A minibinder and its variants against the GTPase Der

The surface covered by this binder consisted of a short loop and two helical stretches on an EngA-type G domain of the GTPase Der from Borreliella burgdorferi. It mixed aliphatic and aromatic side chains with polar and charged ones, several of them acidic. Every structure and binding outcome described here was computed, not measured.

Target sequence: KKVLIVGRPNVGKSALFNRILDTKRSITESTYGVTRDLVEEVCKVDSFKFKLIDTGGFTILKDEISKIVVQKVLSSLEKVDLILLVLDINEILLEDYQIIERLRKYSSKVVLVLNKVDTKDKECLAHEFHNLGFKRYFLVSAAHCRGITKLRDFLKVEVGEVG

Starting minibinder, 83 residues: NEEMERLLREAEELLEEAKREAGEESRRYQMNKRLFNFLMYKARDPNPEGRIMVIRFARQLKRNLRSLIRRARRARRGGGHHN

Co-folded model of the target and the binder:
């Protein structure tokens, strides 16, 4: 099963990707195929595994990228079993609105990940995100490794495959 | 409906203040101005889901702008002001 991570630049998507993998090595451009379309890694949680996919720096909204790359990202929305939409709890911008609207038709497989929840004071802001049309959300700080265990445990149950 | 209009008026006031404090050329100002203009456009024809989204994003926009204003004011004071 496959999990796609999406979000605008600077929401902490790459840091979150690495935290979910629970590994010391960064994903490099050499793990892509020749086209550099998507980063795909096997994530293991306990005895379960699933595939984690990052858009490699592209967003589903980039019009300046080739149409082929945009179509690959859009087709991934159809093929994956779960989508993690990453938002910066401190700064929500127009691009976030546009991504949310693009994901609306996939809402049954979208999980909201509110990143940069670095202090307890920030947790109260989460209630403002409950009505965005997605039923599940997680509060994390990828930079401080907070909330990651709960997210990894959820992913194990939701999309984990034994073996 | 009245809450949405109130939030957008308040956001517009903060946007004007942010322009004065951070400058029209500020990247953060321009990013938030784009969000404001989009929300004003969406507010012209709000269905129930659209109204909820505009309200939520207008509240976030106000927080963005307050933070930007505070940052700009600190930058001016830290620029060598003494006493």
């Amino acid at each position: 099963k496959k999990v796609l991570i999406v979000g605008r630049p600077n929401v902490g998507k790459s840091a979150l990707f690495n935290r979910i993998l629970d590994t010391k090595r960064s994903i490099t451009e050499s793990t892509y195929g020749v086209t550099r379309d998507l980063v795909e890694e096997v994530c293991k949680v306990d005895s379960f595994k699933f595939k984690l996919i990052d858009t490699g720096g592209f967003t589903i909204l980039k019009d300046e990228i080739s149409k082929i790359v945009v179509q690959k990202v859009l087709s991934s929305l159809e093929k994956v079993d779960l989508i993690l939409l990453v938002l910066d709890i401190n700064e929500i911008l127009l691009e976030d609105y546009q991504i949310i609207e693009r994901l609306r038709k996939y809402s049954s497989k979208v999980v909201l990940v509110l990143n940069k929840v670095d202090t307890k004071d920030k947790e109260c802001l989460a209630h403002e995100f409950h009505n965005l049309g997605f039923k599940r959300y997680f509060l994390v700080s990828a930079a401080h490794c907070r909330g990651i265990t709960k997210l990894r445990d959820f992913l194990k149950v939701e999309v984990g495959e034994v073996g | 409906n009245e809450e949405m209009e109130r939030l957008l008026r308040e956001a517009e006031e903060l946007l004007e203040e942010a322009k004065r404090e951070a400058g029209e050329e500020s990247r953060r100002y321009q990013m938030n101005k784009r969000l404001f203009n989009f929300l004003m456009y969406k507010a012209r024809d709000p269905n129930p889901e659209g109204r909820i989204m505009v309200i939520r994003f207008a509240r976030q926009l106000k927080r963005n702008l307050r933070s930007l204003i505070r940052r700009a004011r600190r930058a001016r004071r830290g620029g060598g002001h003494h006493n």

In the starting model, the binder met the target with its second and third helices. From helix 2, M31, R34, L35, F38, L39 and K42 lay along target L93, L94 and Y97. From helix 3, M53 and F57 both rested on target Y97 and I100, with M53 also reaching L132 and F57 reaching I92. Binder R56 and R63 met target E128, while Q60 and N64 met target I92. Each variant was made from, and compared with, the best design up to that point, called the reference.

The variant with F38→L and M53→T was built from the starting design and was predicted to be by far the weaker binder. Binder F38 had lain against target L94 and Y97, and M53 against Y97, I100 and L132. With both replaced, no reliable binding pose emerged. Smaller side chains plausibly left this nonpolar surface poorly covered, although the loss could not be divided between the two substitutions. Neither was kept.

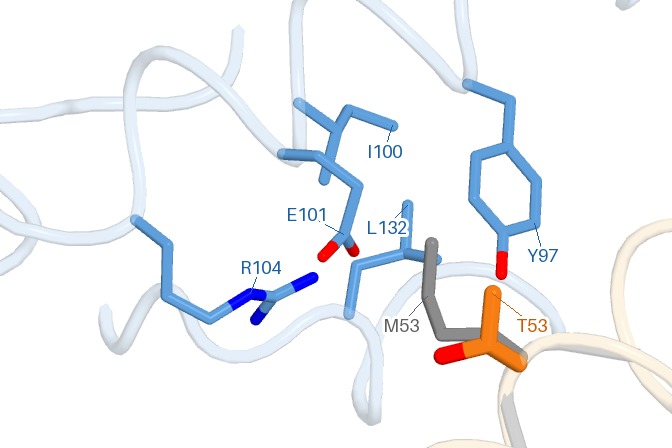
M53→T near target Y97, I100, E101, R104 and L132, with the variant laid onto the earlier pose, the old side chain in gray, the new one in orange and target residues in blue. Dashes in these pictures mark polar contacts in a single prediction; a bond that most other predictions lack is treated as absent in the text.

With M53→R alone, predicted binding was severely compromised. The methionine had offered a flexible, uncharged chain to target Y97, I100 and L132, whereas the arginine variant could not be placed with confidence. Arginine is also long and flexible, but it ends in a charged group that is costly to withdraw from water, which probably made it a poor match for these neighbors. The reference retained M53.

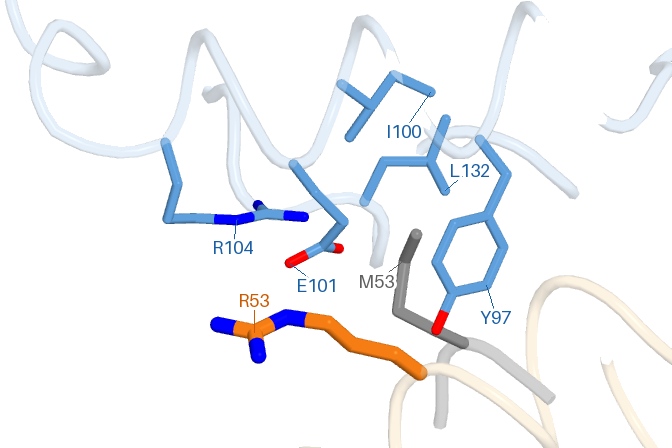
M53→R with target Y97, I100, E101, R104 and L132.

Together, R34→E and I52→K rendered the binder neither clearly more nor less potent in the prediction. On helix 2, E34 leaned on target L94 as R34 had, suggesting that this contact relied on the carbon portion of the side chain more than on its charge. On helix 3, I52 had only grazed target N131, and K52 found no steady partner. The binder also adopted a different pose, which limited what could be inferred about either position. The reference was unchanged.

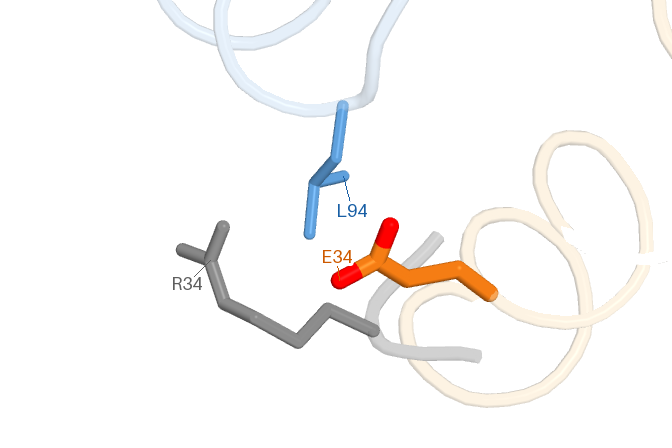
R34→E beside target L94.

F38→E appeared highly detrimental to modelled binding. The phenylalanine on helix 2 had covered target L94 and Y97, and without it the complex had no dependable arrangement. An aromatic ring presents a broad nonpolar face to leucine and tyrosine, while a carboxylate prefers water. This single substitution suggested that position 38 mattered in its own right, and it was not carried forward.

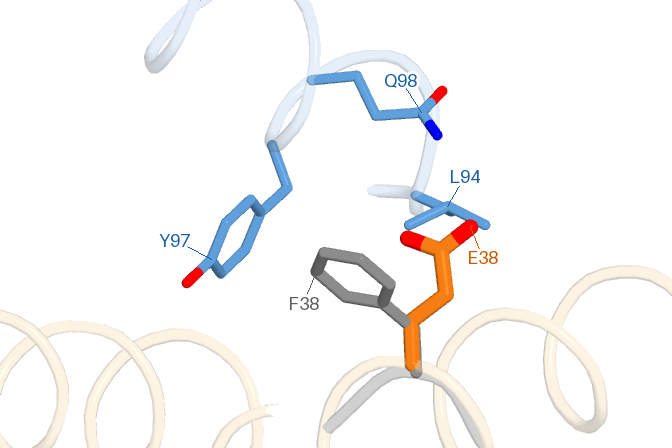
F38→E, superimposed on the earlier pose, with target L94, Y97 and Q98.

The R28→I variant, again made from the starting design, was computed to be a much weaker binder. R28 on helix 2 had made only glancing contact with target E91, yet the isoleucine variant had no trustworthy pose. Attraction between arginine and the acidic surface may have contributed, but so slight a contact did not explain so large a loss. R28 stayed.

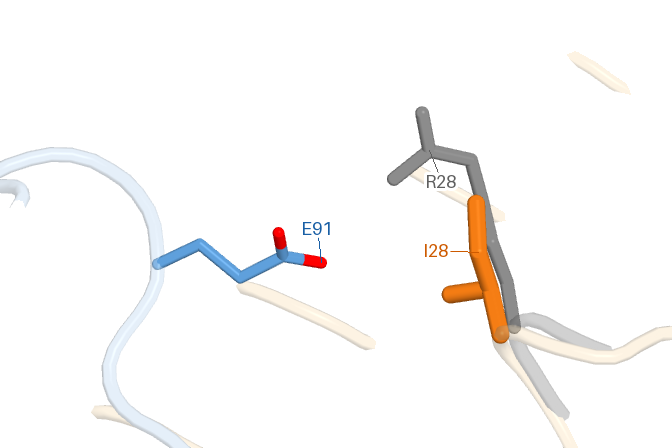
R28→I near target E91, with the variant overlaid on the earlier pose.

When R56→S was made, predicted binding was greatly improved. The arginine on helix 3 had rested against target E128, and the serine instead formed a hydrogen bond to that residue's backbone. Elsewhere, binder E49 gained a salt bridge with target R104, F57 reached target D96, and R63 formed a hydrogen bond to the backbone of target I89. Binder R34 lost its contact with L94.

An arginine beside a glutamate might have seemed a natural match, but the modelled salt bridge to target E128 had come from binder R63. The spread of new contacts suggested that removing the long side chain at 56 let helix 3 settle more favorably along its length. This variant became the reference.

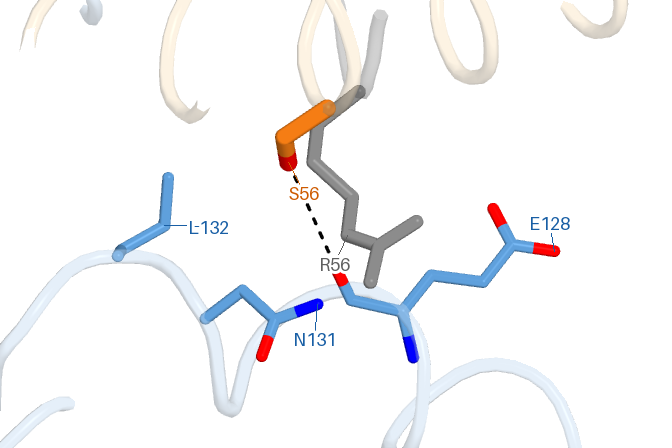
R56→S with target E128, N131 and L132.

G50→E left the binder about as potent as the new reference in the prediction. Both the glycine and the glutamate at this helix 3 position merely brushed target Y97. The position apparently had room for a larger, charged side chain but offered it no useful partner. The substitution was not adopted.

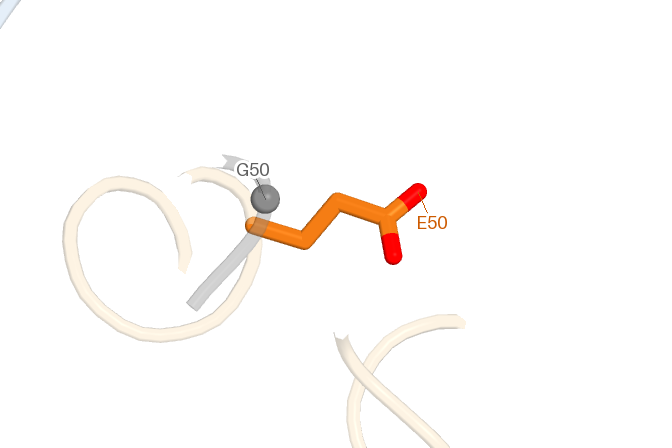
G50→E, with no target residue close enough to be drawn.

F57→Y appeared strongly detrimental to predicted binding. In the reference, F57 on helix 3 sat among target I92, D96, Y97, I100 and L132, but the tyrosine variant yielded no convincing complex. Tyrosine differs from phenylalanine only by a hydroxyl group. In such close, largely nonpolar surroundings, that group may have lacked either space or a hydrogen bonding partner, so that even a conservative substitution was costly. F57 was retained.

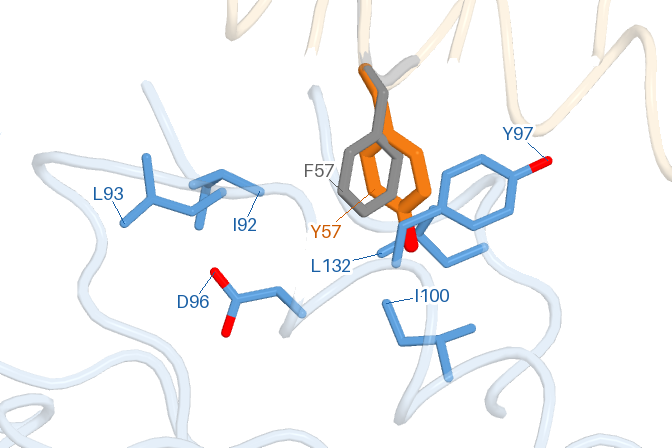
F57→Y, laid onto the earlier pose, among target I92, L93, D96, Y97, I100 and L132.

The L35→K variant was predicted to bind far more weakly than the reference. L35 on helix 2 had nestled against target L93 and L94, while the position of the lysine variant on the target was uncertain. Leucines pack readily together and shield one another from water, and a charged amine probably disrupted that arrangement. The reference kept its leucine.

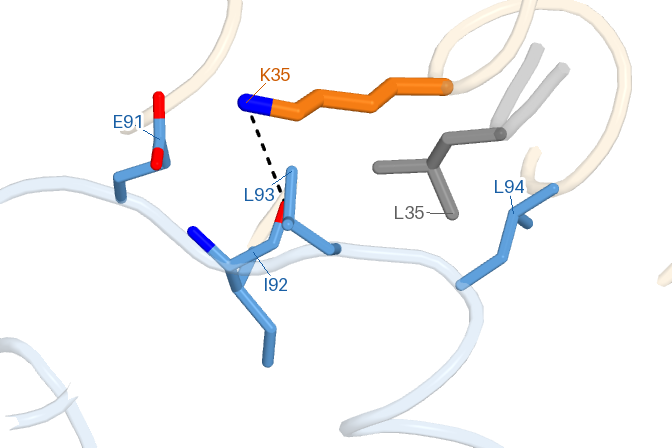
L35→K with target E91, I92, L93 and L94.

With V54→W, binding was expected to be badly compromised. The valine on helix 3 had scarcely touched target Y97, and the tryptophan variant had no well-defined pose. A light contact need not mean that empty space is available. The large indole ring may have crowded the interface or the binder's own helices, although the contacts could not establish this. The variant was set aside.

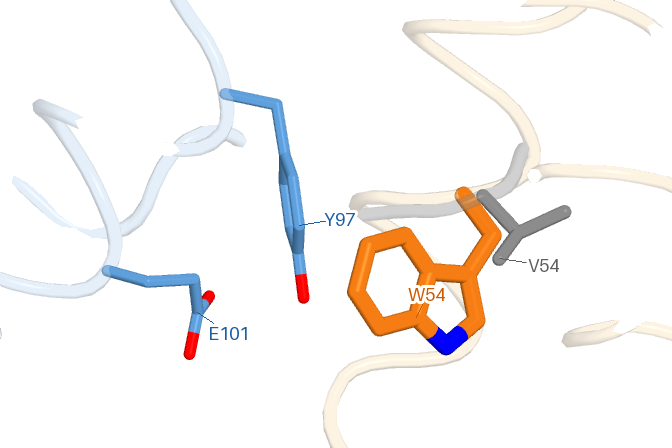
V54→W near target Y97 and E101.

The pair F38→L and F57→I rendered the binder much less potent in the model. Binder F38 had met target L94 and Y97 from helix 2, and F57 had met I92, D96, Y97, I100 and L132 from helix 3. No reliable pose remained after the exchange. Both replacements were hydrophobic, so nonpolar character alone seemed insufficient, and the size or shape of at least one ring probably mattered. Both phenylalanines were kept.

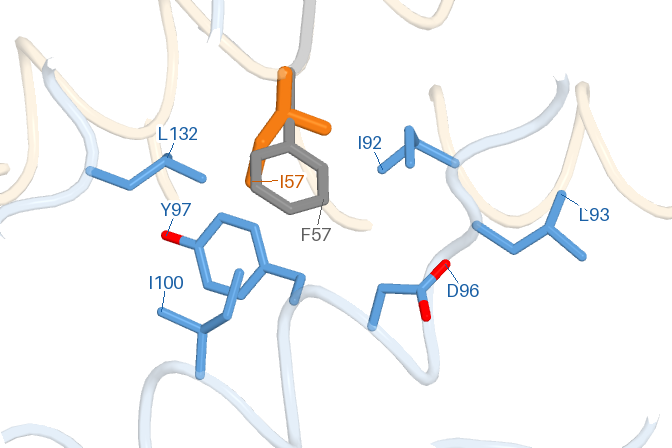
F57→I, overlaid on the earlier pose, with target I92, L93, D96, Y97, I100 and L132.

K19→R combined with V54→I appeared very harmful to computed binding. K19 on helix 1 had no persistent contact with the target, and V54 had only skimmed target Y97, yet the variant could not be positioned confidently. The contacts did not account for this result. Since isoleucine and tryptophan are both larger than valine, limited room at position 54 was one possible reading, but an effect of K19→R could not be excluded. Neither substitution was retained.

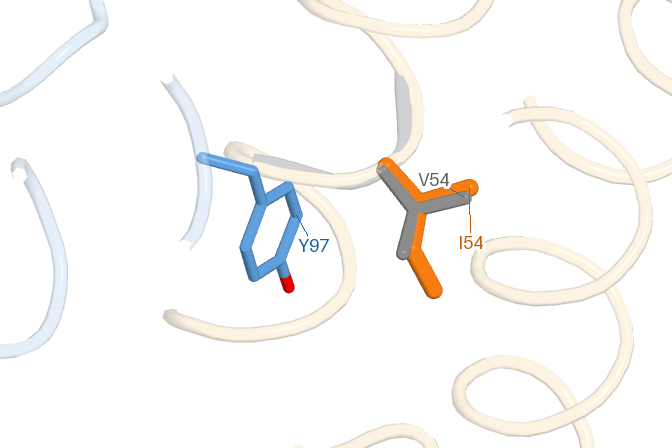
V54→I beside target Y97, with the variant superimposed on the earlier pose.

The variant carrying L35→F and N64→Q was predicted to be a weaker binder than the reference. F35 kept the leucine's contacts with target L93 and L94 and extended to I92 and Y97. On helix 3, Q64 behaved like the asparagine, touching target E91 and hydrogen bonding to the backbone of I92. Elsewhere, however, binder F57 lost contact with target D96, Q60 lost a hydrogen bond to E128, and R63 lost its bond to the backbone of I89. The added bulk may have shifted helix 3, with local gains outweighed by losses farther away. Neither substitution was tested alone, and the reference stood.

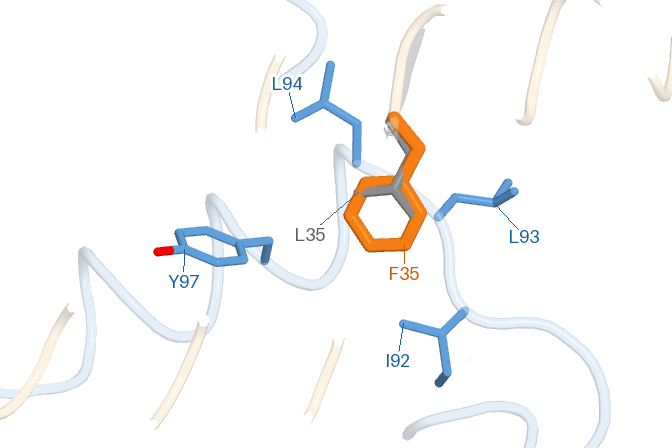
L35→F with target I92, L93, L94 and Y97.

When Q60→A was made, predicted binding improved. The glutamine on helix 3 had touched target I92 and formed a hydrogen bond with E128. Alanine preserved the I92 contact and gave up the bond, while binder M53 picked up contact with target L132 and R59 with E128. An interface hydrogen bond replaces bonds to water, so its net value can be small. Alanine also favors helices, and its small size may have let neighboring residues approach the target. This variant, carrying S56 and A60, became the reference.

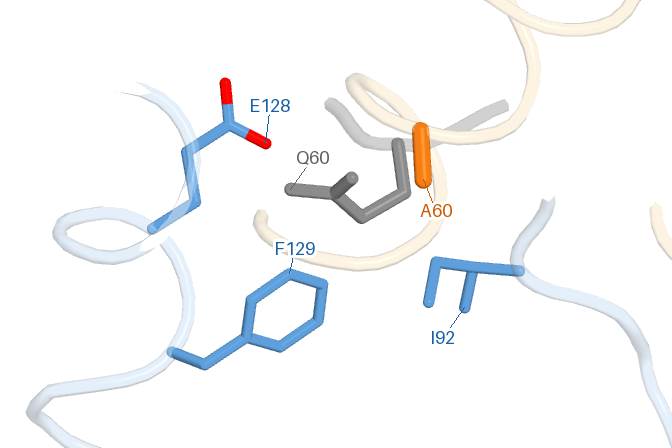
Q60→A with target I92, E128 and F129.

M31→Q together with S56→F rendered the binder more potent in the prediction. On helix 2, Q31 lay against target L93 just as the methionine had. On helix 3, F56 traded the serine's backbone hydrogen bond for packing against target E128, F129 and L132. Binder K42 lost a salt bridge with target E101, and M53 lost its contact with L132.

The ring's new nonpolar contacts offered a plausible explanation, although its contribution was not separated from that of Q31. The result also argued against a simple need for a small residue at 56: the earlier arginine may have been unsuitable for its charge or shape more than for its bulk. Both substitutions entered the reference.

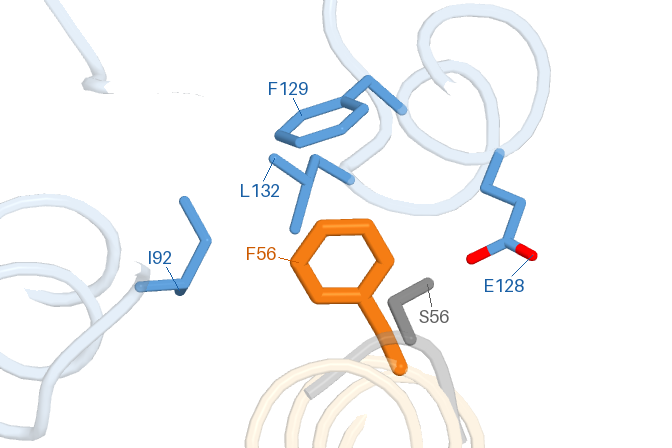
S56→F with target I92, E128, F129 and L132.

I52→S appeared essentially inconsequential for predicted binding. In this reference, I52 on helix 3 rested against target N131, whereas the serine hardly reached it. A contact between an aliphatic side chain and a polar amide probably contributed little, in keeping with the earlier neutral variant that included K52. The isoleucine was left in place.

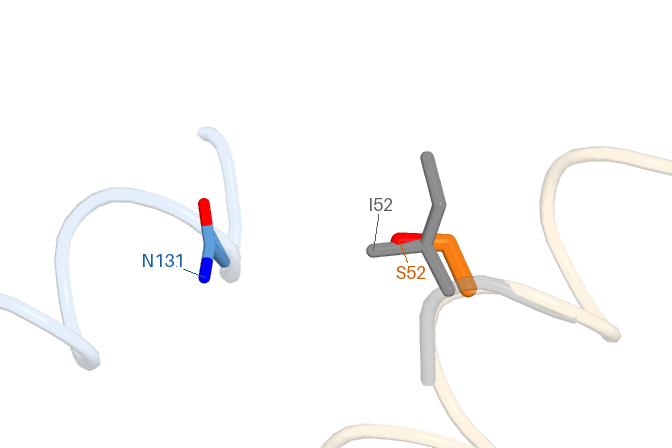
I52→S beside target N131.

The best design overall carried M31→Q, R56→F and Q60→A relative to the start, with position 56 having passed through serine. It was predicted to bind far better than the starting design, and its interface was modelled with confidence.

Final sequence: NEEMERLLREAEELLEEAKREAGEESRRYQQNKRLFNFLMYKARDPNPEGRIMVIFFARALKRNLRSLIRRARRARRGGGHHN

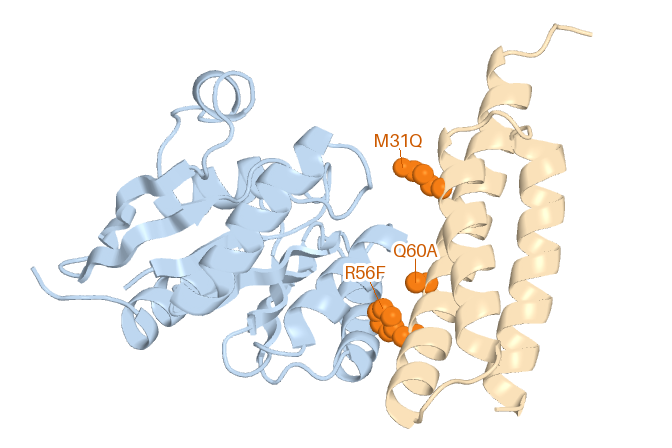
The whole final complex, with the target in pale blue, the binder in pale orange and the side chains that differ from the start as orange spheres.

Taken together, the predictions favored a closely fitted nonpolar center. Binder L35 and F38 covered target L93, L94 and Y97, while M53 and F57 covered I92, Y97 and I100. Beside this center, they favored alanine over glutamine at binder position 60. At 56, they preferred serine to arginine, and phenylalanine against target F129 and L132 did better still when accompanied by Q31. Polar contacts bordered the center in the best model, though their individual worth was untested: binder E49 and R63 formed salt bridges with target R104 and E128, respectively, and N64 bonded to the backbone of target I92.

The predictions tolerated the substitutions tried at binder positions 34, 50 and 52. They disfavored the charged residues tried at 35, 38 and 53, an added hydroxyl at 57, and the joint replacement of the rings at 38 and 57 with aliphatic side chains. They also favored leaving binder R28 and V54 in place, even though both made only faint contact with the target.